Substitutions in a nanobody designed against a DUF4144 family protein

The target was a DUF4144 family protein from Photobacterium sanguinicancri. The site combined a helical face, strand residues and neighbouring loops, presenting both hydrophobic and acidic side chains.

Target sequence: MVSWPAILKLEGDSELTYFASQAQWNDSDDVHQAIYSDEDMLIDVTGKIFKLLEQPTQASLSMPEPVPSSSTIQLRSDNTSLYLDQICDLIKLHQSCIGDCCIAKISFPSIKHAIQSLAPAK

Starting nanobody (VHH, 118 residues): EVQLQASGGGLVQPGGSLRLSCAASGITGPLNSMSWYRQAPGKQREVVATIFLNGSIKYQDSVEGRFTISRDMAKNTVYLQMNSLKPEDTAVYFCNAIKIDTSLRVYWGQGTQVTVSS

Modelled complex:
Amino acid sequence: MVSWPAILKLEGDSELTYFASQAQWNDSDDVHQAIYSDEDMLIDVTGKIFKLLEQPTQASLSMPEPVPSSSTIQLRSDNTSLYLDQICDLIKLHQSCIGDCCIAKISFPSIKHAIQSLAPAK
Amino acid sequence: EVQLQASGGGLVQPGGSLRLSCAASGITGPLNSMSWYRQAPGKQREVVATIFLNGSIKYQDSVEGRFTISRDMAKNTVYLQMNSLKPEDTAVYFCNAIKIDTSLRVYWGQGTQVTVSS
């Protein structure tokens, strides 16, 4: 079970994508139409890593009326987690990628504060 | 290809000691963390101890004071010295490594069995 908010980290991309809730995740059509690699992951507010998996093809065959579904992406955890310092490392790379100020030591009091710092500004 | 090779498990009596080692090969550059996890039969895998690139260390509460994680940077090897072993420490122990650059990579080693019984 994902503990929201969460951030999406794609392989080879330092830019992170913020999601506030399960509803926002479910409503993001672009996210559910993408093809993911083993290196792509969602990281939740507790630091837990989730892999992004397609649903089995057998479920599609049992539905004679084909419907493209944004719900075909499943989130699975193997109980691997990041600690606060590692989340801060990811945010430092993200801030450098988007050209936001000088590279400086990023520090937050918790993973929740760190992830919330990525929420879109107005 | 990156490989993590864990070793040093065995059968010991309560109060005994074991030292696990995990050597990482096929890695260029530093790892952001190396960790020991354990999984008892019928339970979820859980983190036991982690050592970070900057040398800081974190332990699971139930092992702090009894287990010591250490690292040989030249050999890319992490160790877990386990003292005052208890039956509840019985599990398969796995090493884990995390590397962060433009990608985040997670590596797992093969498990090594630790059994504590009289």
């Amino acid at each position: 079970m994902v503990s929201w908010p969460a951030i999406l980290k794609l392989e080879g991309d330092s830019e992170l994508t913020y999601f506030a809730s399960q509803a926002q995740w479910n409503d993001s059509d672009d996210v559910h139409q993408a093809i993911y690699s083993d290196e792509d992951m969602l990281i939740d507010v507790t630091g837990k890593i989730f892999k992004l998996l397609e649903q089995p093809t057998q479920a599609s065959l049992s539905m004679p009326e084909p419907v493209p579904s944004s719900s075909t992406i499943q989130l699975r955890s193997d109980n691997t987690s990041l600690y606060l310092d590692q989340i801060c490392d990811l945010i430092k790379l993200h801030q450098s990628c988007i050209g936001d100020c000088c590279i400086a030591k990023i520090s937050f009091p918790s993973i929740k504060h760190a992830i919330q710092s990525l929420a879109p500004a107005k | 290809e990156v490989q993590l090779q864990a070793s040093g498990g065995g059968l010991v009596q309560p109060g005994g000691s074991l030292r696990l080692s995990c050597a990482a090969s096929g890695i260029t550059g530093p790892l952001n963390s190396m960790s020991w996890y354990r999984q008892a039969p019928g339970k979820q895998r859980e983190v036991v101890a982690t050592i970070f690139l900057n040398g800081s260390i974190k332990y699971q509460d139930s092992v702090e004071g009894r287990f010591t994680i250490s690292r040989d940077m030249a050999k890319n090897t992490v160790y877990l010295q386990m003292n005052s072993l208890k039956p509840e420490d019985t599990a398969v122990y796995f090493c884990n490594a995390i590397k962060i650059d433009t990608s985040l990579r997670v590596y797992w080693g093969q498990g090594t069995q630790v059994t504590v019984s009289s």

All structures were computed, and every change in binding reflects a model's assessment of the predicted interface, not a measurement. Residues are numbered sequentially along each chain, not by an antibody scheme. Each substitution was made on the best design so far and was carried forward only where stated.

1. L104I altered a CDR3 leucine that lay against target Met41, Leu82 and Leu90. The predicted affinity conferred by L104I trailed that of the starting design. No reliable pose emerged, but branching closer to the backbone may have suited this hydrophobic patch less well.

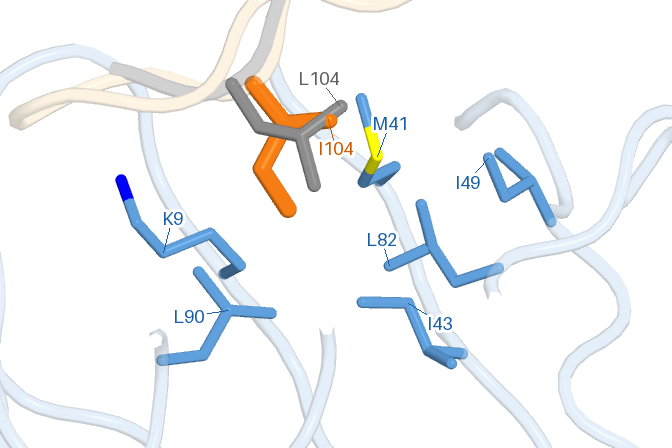
L104I near target Met41, Leu82 and Leu90, with the old side chain gray, the new one orange and target residues blue. Dashes in these pictures mark polar contacts in a single prediction; the text goes by what most predictions agree on, which may be fewer bonds.

2. V106E replaced a CDR3 valine that grazed target Ile49 and Thr80. Once V106E was introduced, the nanobody became a weaker binder in the prediction. Its placement was uncertain; a carboxylate may have been costly to shield from water beside Ile49.

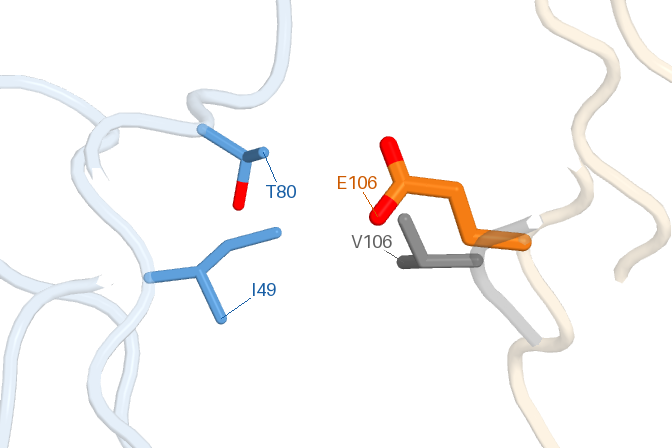
V106E with target Ile49 and Thr80.

3. R105N replaced a CDR3 arginine that formed salt bridges with target Glu11 and Glu39. All told, the R105N variant was predicted to bind more weakly. Its contacts could not be assigned, but a short, neutral amide probably could not replace the charge pairing.

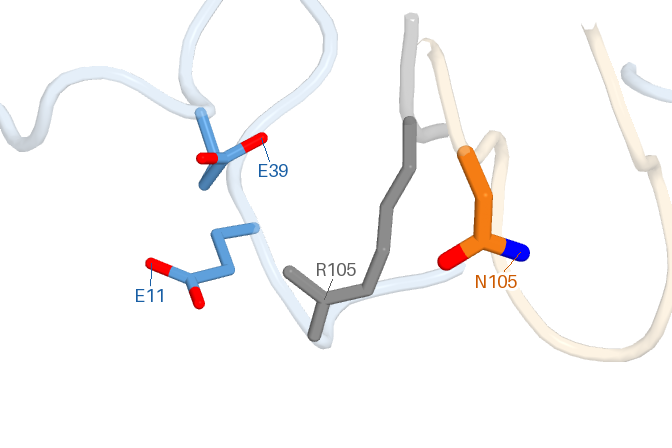
R105N with target Glu11 and Glu39.

4. F52L changed a CDR2 phenylalanine that rested on target Tyr83 and Gln86. The modelled affinity conferred by F52L exceeded that of the starting design, and the substitution was kept. Leu52 packed against target Asp85 and Gln86, while binder Ile100 gained contact with target Asp89. A smaller, non-aromatic side chain may have let the nanobody settle better against the helix.

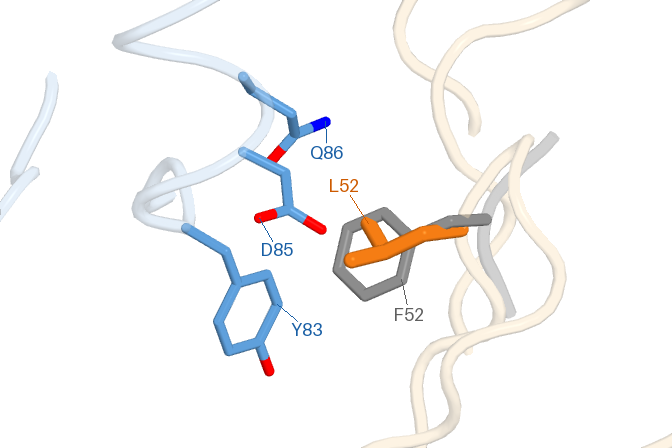
F52L with target Tyr83, Asp85 and Gln86.

5. D101E lengthened a CDR3 aspartate that only brushed target Leu93. With D101E in place, the nanobody became a weaker predicted binder than the F52L design. Glu101 remained marginal to the interface, and binder Ile100 lost its contact with target Asp89, suggesting an indirect effect on the loop.

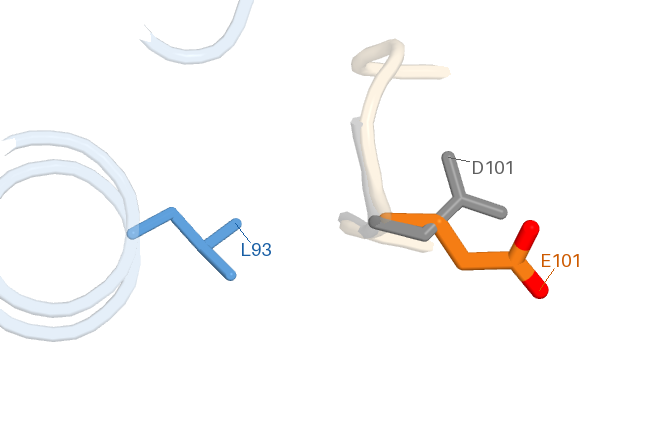
D101E with target Leu93.

6. S103I replaced a CDR3 serine that touched target Glu11 and hydrogen-bonded to the backbone of target Gly12. Overall, the S103I variant was predicted to bind far more weakly. The complex could not be modelled with confidence. Isoleucine lacks a hydroxyl for that bond and may also have crowded the target loop.

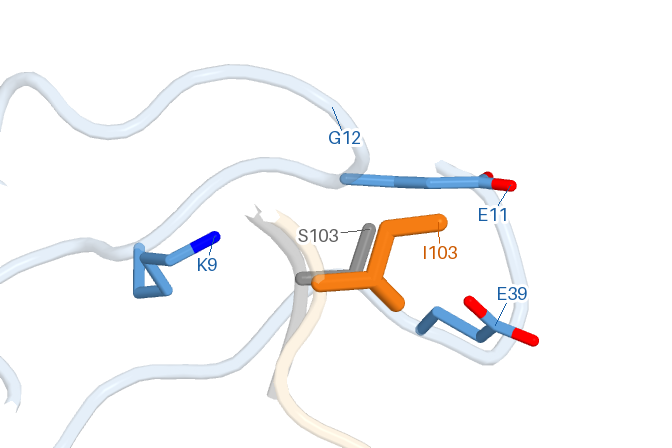
S103I with target Lys9, Glu11, Gly12 and Glu39.

7. L52Y put an aromatic ring back in CDR2, where leucine contacted target Asp85 and Gln86. The computed affinity conferred by L52Y fell far below that of the best design so far. No dependable pose was obtained; tyrosine was plausibly too bulky for the space beside the helix.

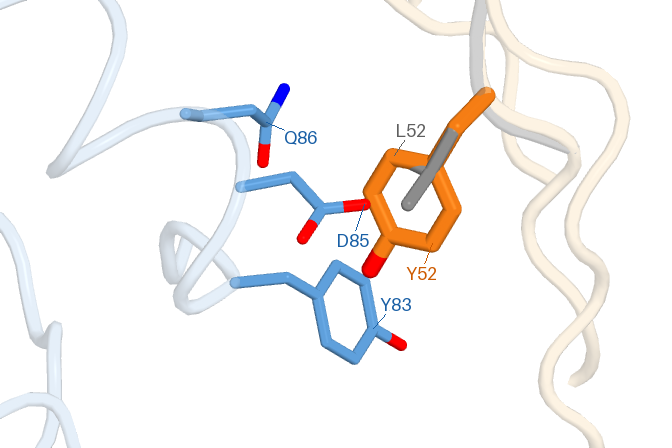
L52Y laid onto the earlier design's pose, with target Tyr83, Asp85 and Gln86.

8. S103V placed valine at the CDR3 serine that met target Glu11 and the Gly12 backbone. Once S103V was introduced, the nanobody became a much weaker binder in the model, with no settled placement. Since valine fared poorly despite being smaller than isoleucine, the likely cause was their shared branching or the missing hydroxyl.

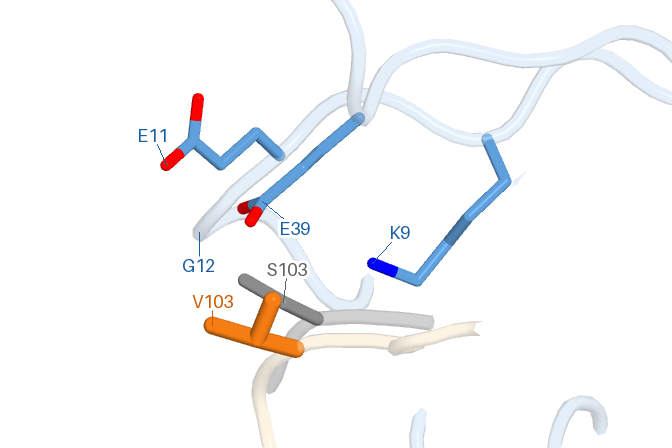
S103V with target Lys9, Glu11, Gly12 and Glu39.

9. S33Q extended a CDR1 serine that hydrogen-bonded to target Gln86. All told, the S33Q variant was expected to bind far more weakly. Its interface was unresolved. Glutamine can also form hydrogen bonds, but it may have needed more room than this position offered.

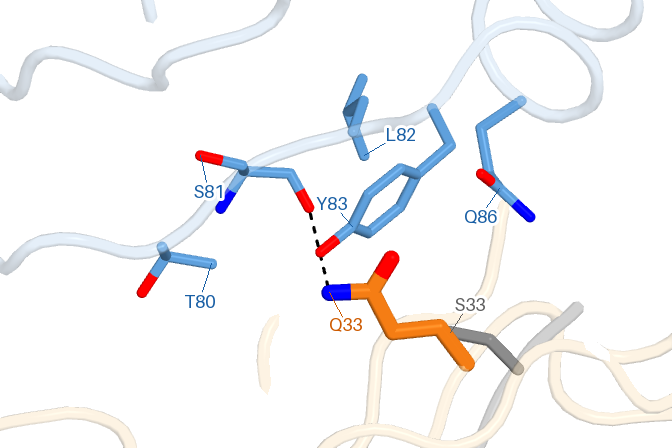
S33Q with target Leu82, Tyr83 and Gln86.

10. N54V replaced a CDR2 asparagine that hydrogen-bonded to target Asp85. The predicted affinity conferred by N54V roughly equalled that of the best design so far, and Asn54 was retained. Val54 made no consistent contact, while binder Arg45 gained a hydrogen bond to the backbone of target Asp78. Either the original bond contributed little or the new one offset its loss.

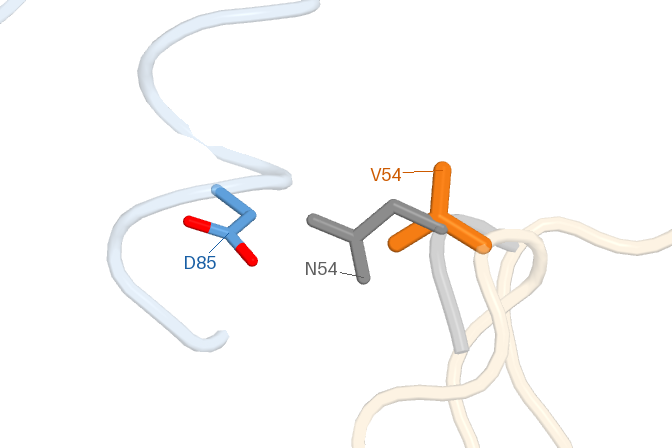
N54V with target Asp85.

11. S33T added a methyl group to the CDR1 serine that bonded to target Gln86. With S33T introduced, the nanobody became a far weaker predicted binder. Thr33 kept the hydrogen bond, but binder Asn32 lost its bond to target Asp89, and binder Ile100 lost contact with target Asp89 and Leu90. Even this small addition appeared to displace neighbouring residues.

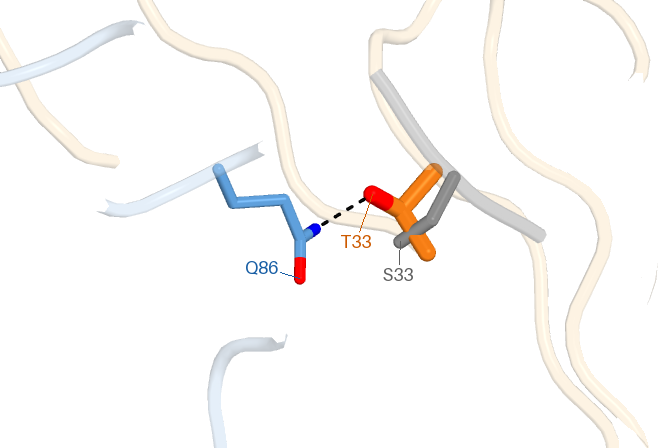
S33T with target Gln86.

12. N32R introduced a positive charge at a CDR1 asparagine that hydrogen-bonded to target Asp89. In sum, the N32R variant was computed to bind far more weakly. No trustworthy pose resulted. Although arginine could in principle pair with aspartate, it may have been too long to fit here.

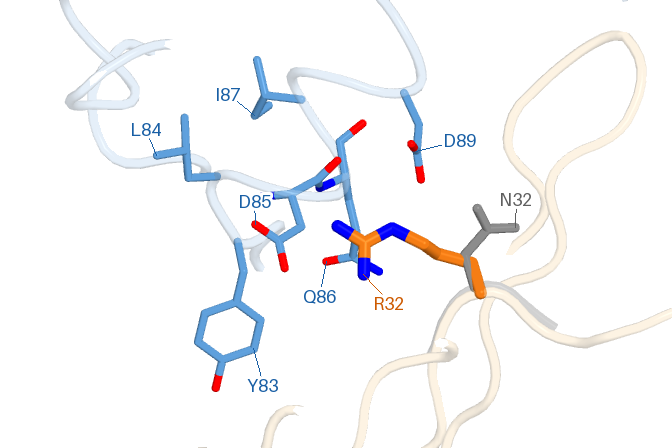
N32R laid onto the earlier design's pose, with target Asp85, Gln86 and Asp89.

13. T50G removed a CDR2 side chain that both hydrogen-bonded to and leaned on target Tyr83. The modelled affinity conferred by T50G about matched that of the best design so far, so Thr50 stayed. Gly50 scarcely reached Tyr83, and binder Ile100 lost contact with target Asp89. New contacts may have compensated: binder Tyr37 hydrogen-bonded to the target Ser81 backbone, binder Gln44 packed against target Asn79, and binder Lys58 formed a salt bridge with target Asp85.

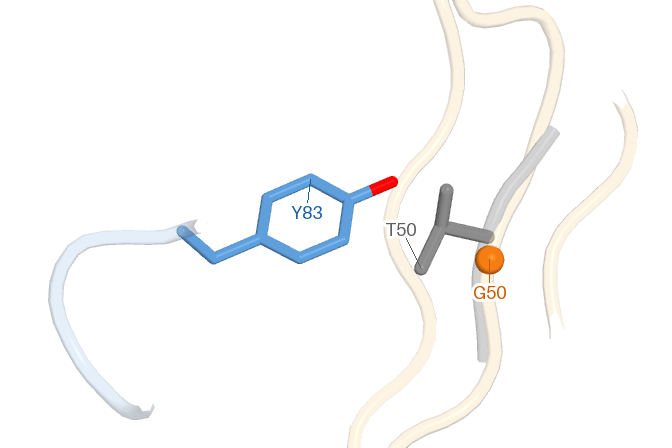
T50G with target Tyr83.

14. T50W placed an indole at the same CDR2 threonine beside target Tyr83. Once T50W was introduced, the nanobody became a much weaker binder in the prediction. It could not be positioned reliably, suggesting that a site able to lose its side chain still had no room for a large one.

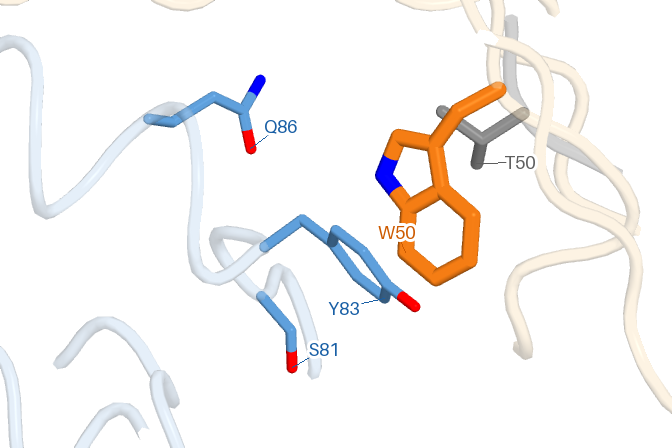
T50W with target Ser81, Tyr83 and Gln86.

15. K58H changed a CDR2 lysine that lay against target Tyr83. All told, the K58H variant was predicted to bind more strongly, and the substitution was carried forward with F52L. His58 also packed against Tyr83, so the contacts alone did not explain the gain. An imidazole may have suited the aromatic ring better than a flexible, charged chain did.

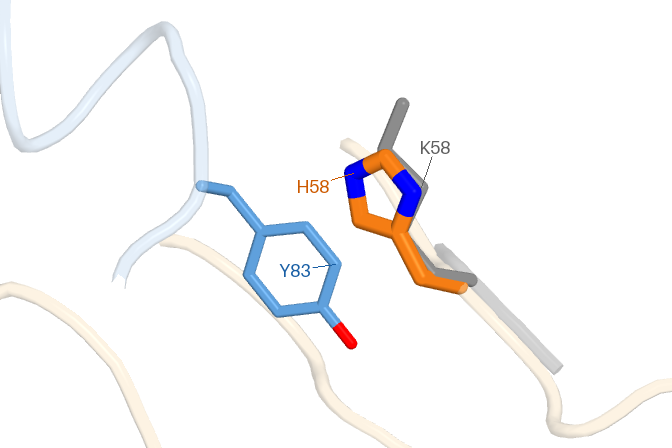
K58H with target Tyr83.

16. T102F replaced a CDR3 threonine that rested on target Gly12 and hydrogen-bonded through its backbone to target Lys9 and Asp13. The expected affinity conferred by T102F trailed that of the F52L/K58H design. Phe102 preserved the backbone bonds but lost the Gly12 contact, perhaps because its ring could not sit as closely against the loop.

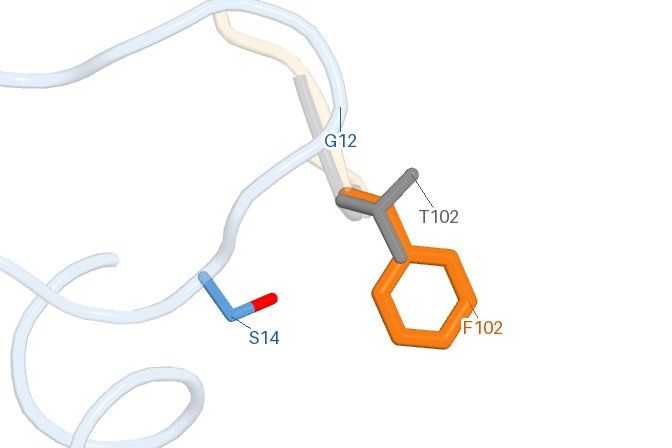
T102F with target Gly12 and Ser14.

17. N96R enlarged a CDR3 asparagine that made only glancing contact with target Thr80. With N96R in place, the nanobody became a far weaker binder in the model. No clear pose was available to explain this; a long, charged side chain may have crowded the interface or disturbed CDR3.

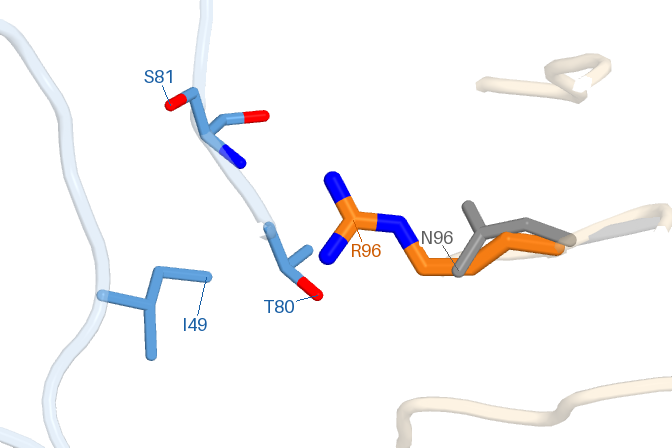
N96R laid onto the earlier design's pose, with target Ile49, Thr80 and Ser81.

18. N32S shortened the CDR1 asparagine that hydrogen-bonded to target Asp89. Overall, the N32S variant was predicted to bind more strongly than the best design so far, and the substitution was kept. Ser32 bonded to target Gln86 instead, as binder Ser33 did. A small polar residue probably fitted more easily against the helix.

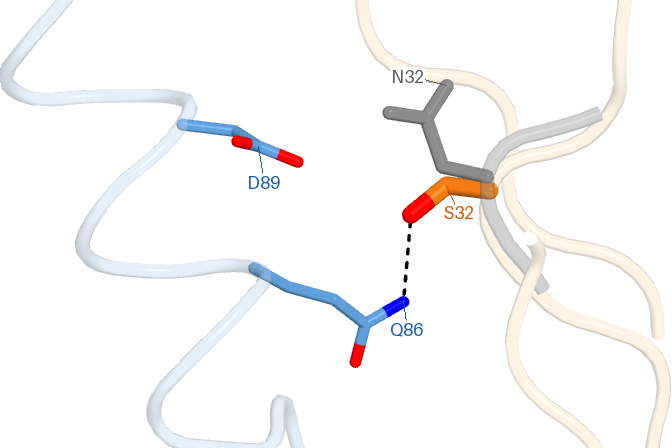
N32S with target Gln86 and Asp89.

The best design overall was N32S/F52L/K58H. It had a confidently modelled interface and was predicted to bind far more strongly than the starting nanobody.

Final sequence: EVQLQASGGGLVQPGGSLRLSCAASGITGPLSSMSWYRQAPGKQREVVATILLNGSIHYQDSVEGRFTISRDMAKNTVYLQMNSLKPEDTAVYFCNAIKIDTSLRVYWGQGTQVTVSS

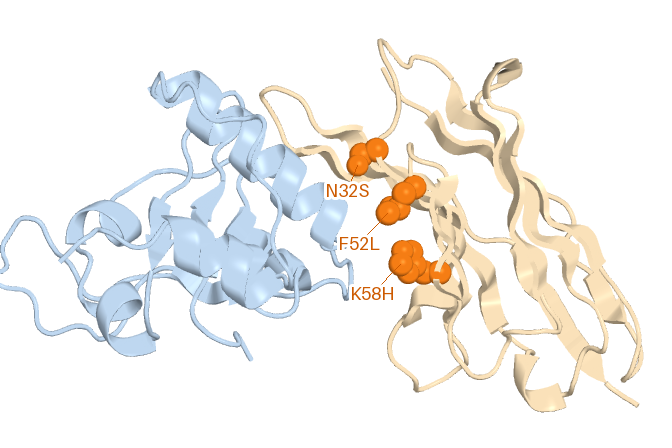
The final complex, with the target pale blue, the binder pale orange and the N32S/F52L/K58H side chains as orange spheres.

Taken together, the predictions favored compact side chains facing the target helix. Serines at binder positions 32 and 33 hydrogen-bonded to target Gln86, and binder Leu52 lay against target Tyr83, Asp85 and Gln86. Histidine was preferred to lysine at binder position 58, beside target Tyr83. Binder Thr50 and Asn54 could each give up a hydrogen bond with little predicted change, but added bulk at position 32, 33, 50 or 52 was strongly disfavored.

In CDR3, the predictions favored the starting residues. Binder Thr102 and Ser103 followed the target loop around Gly12, and the positive charge of binder Arg105 paired with target Glu11 and Glu39. Binder Leu104 covered target Met41, Ile43 and Leu82, with further packing from binder Ile98, Ile100 and Val106. The changes to avoid in this loop, according to the models, were arginine at 96, a longer acid at 101, an aromatic ring at 102, beta-branched hydrophobic residues at 103 or 104, loss of the charge at 105 and an acid at 106.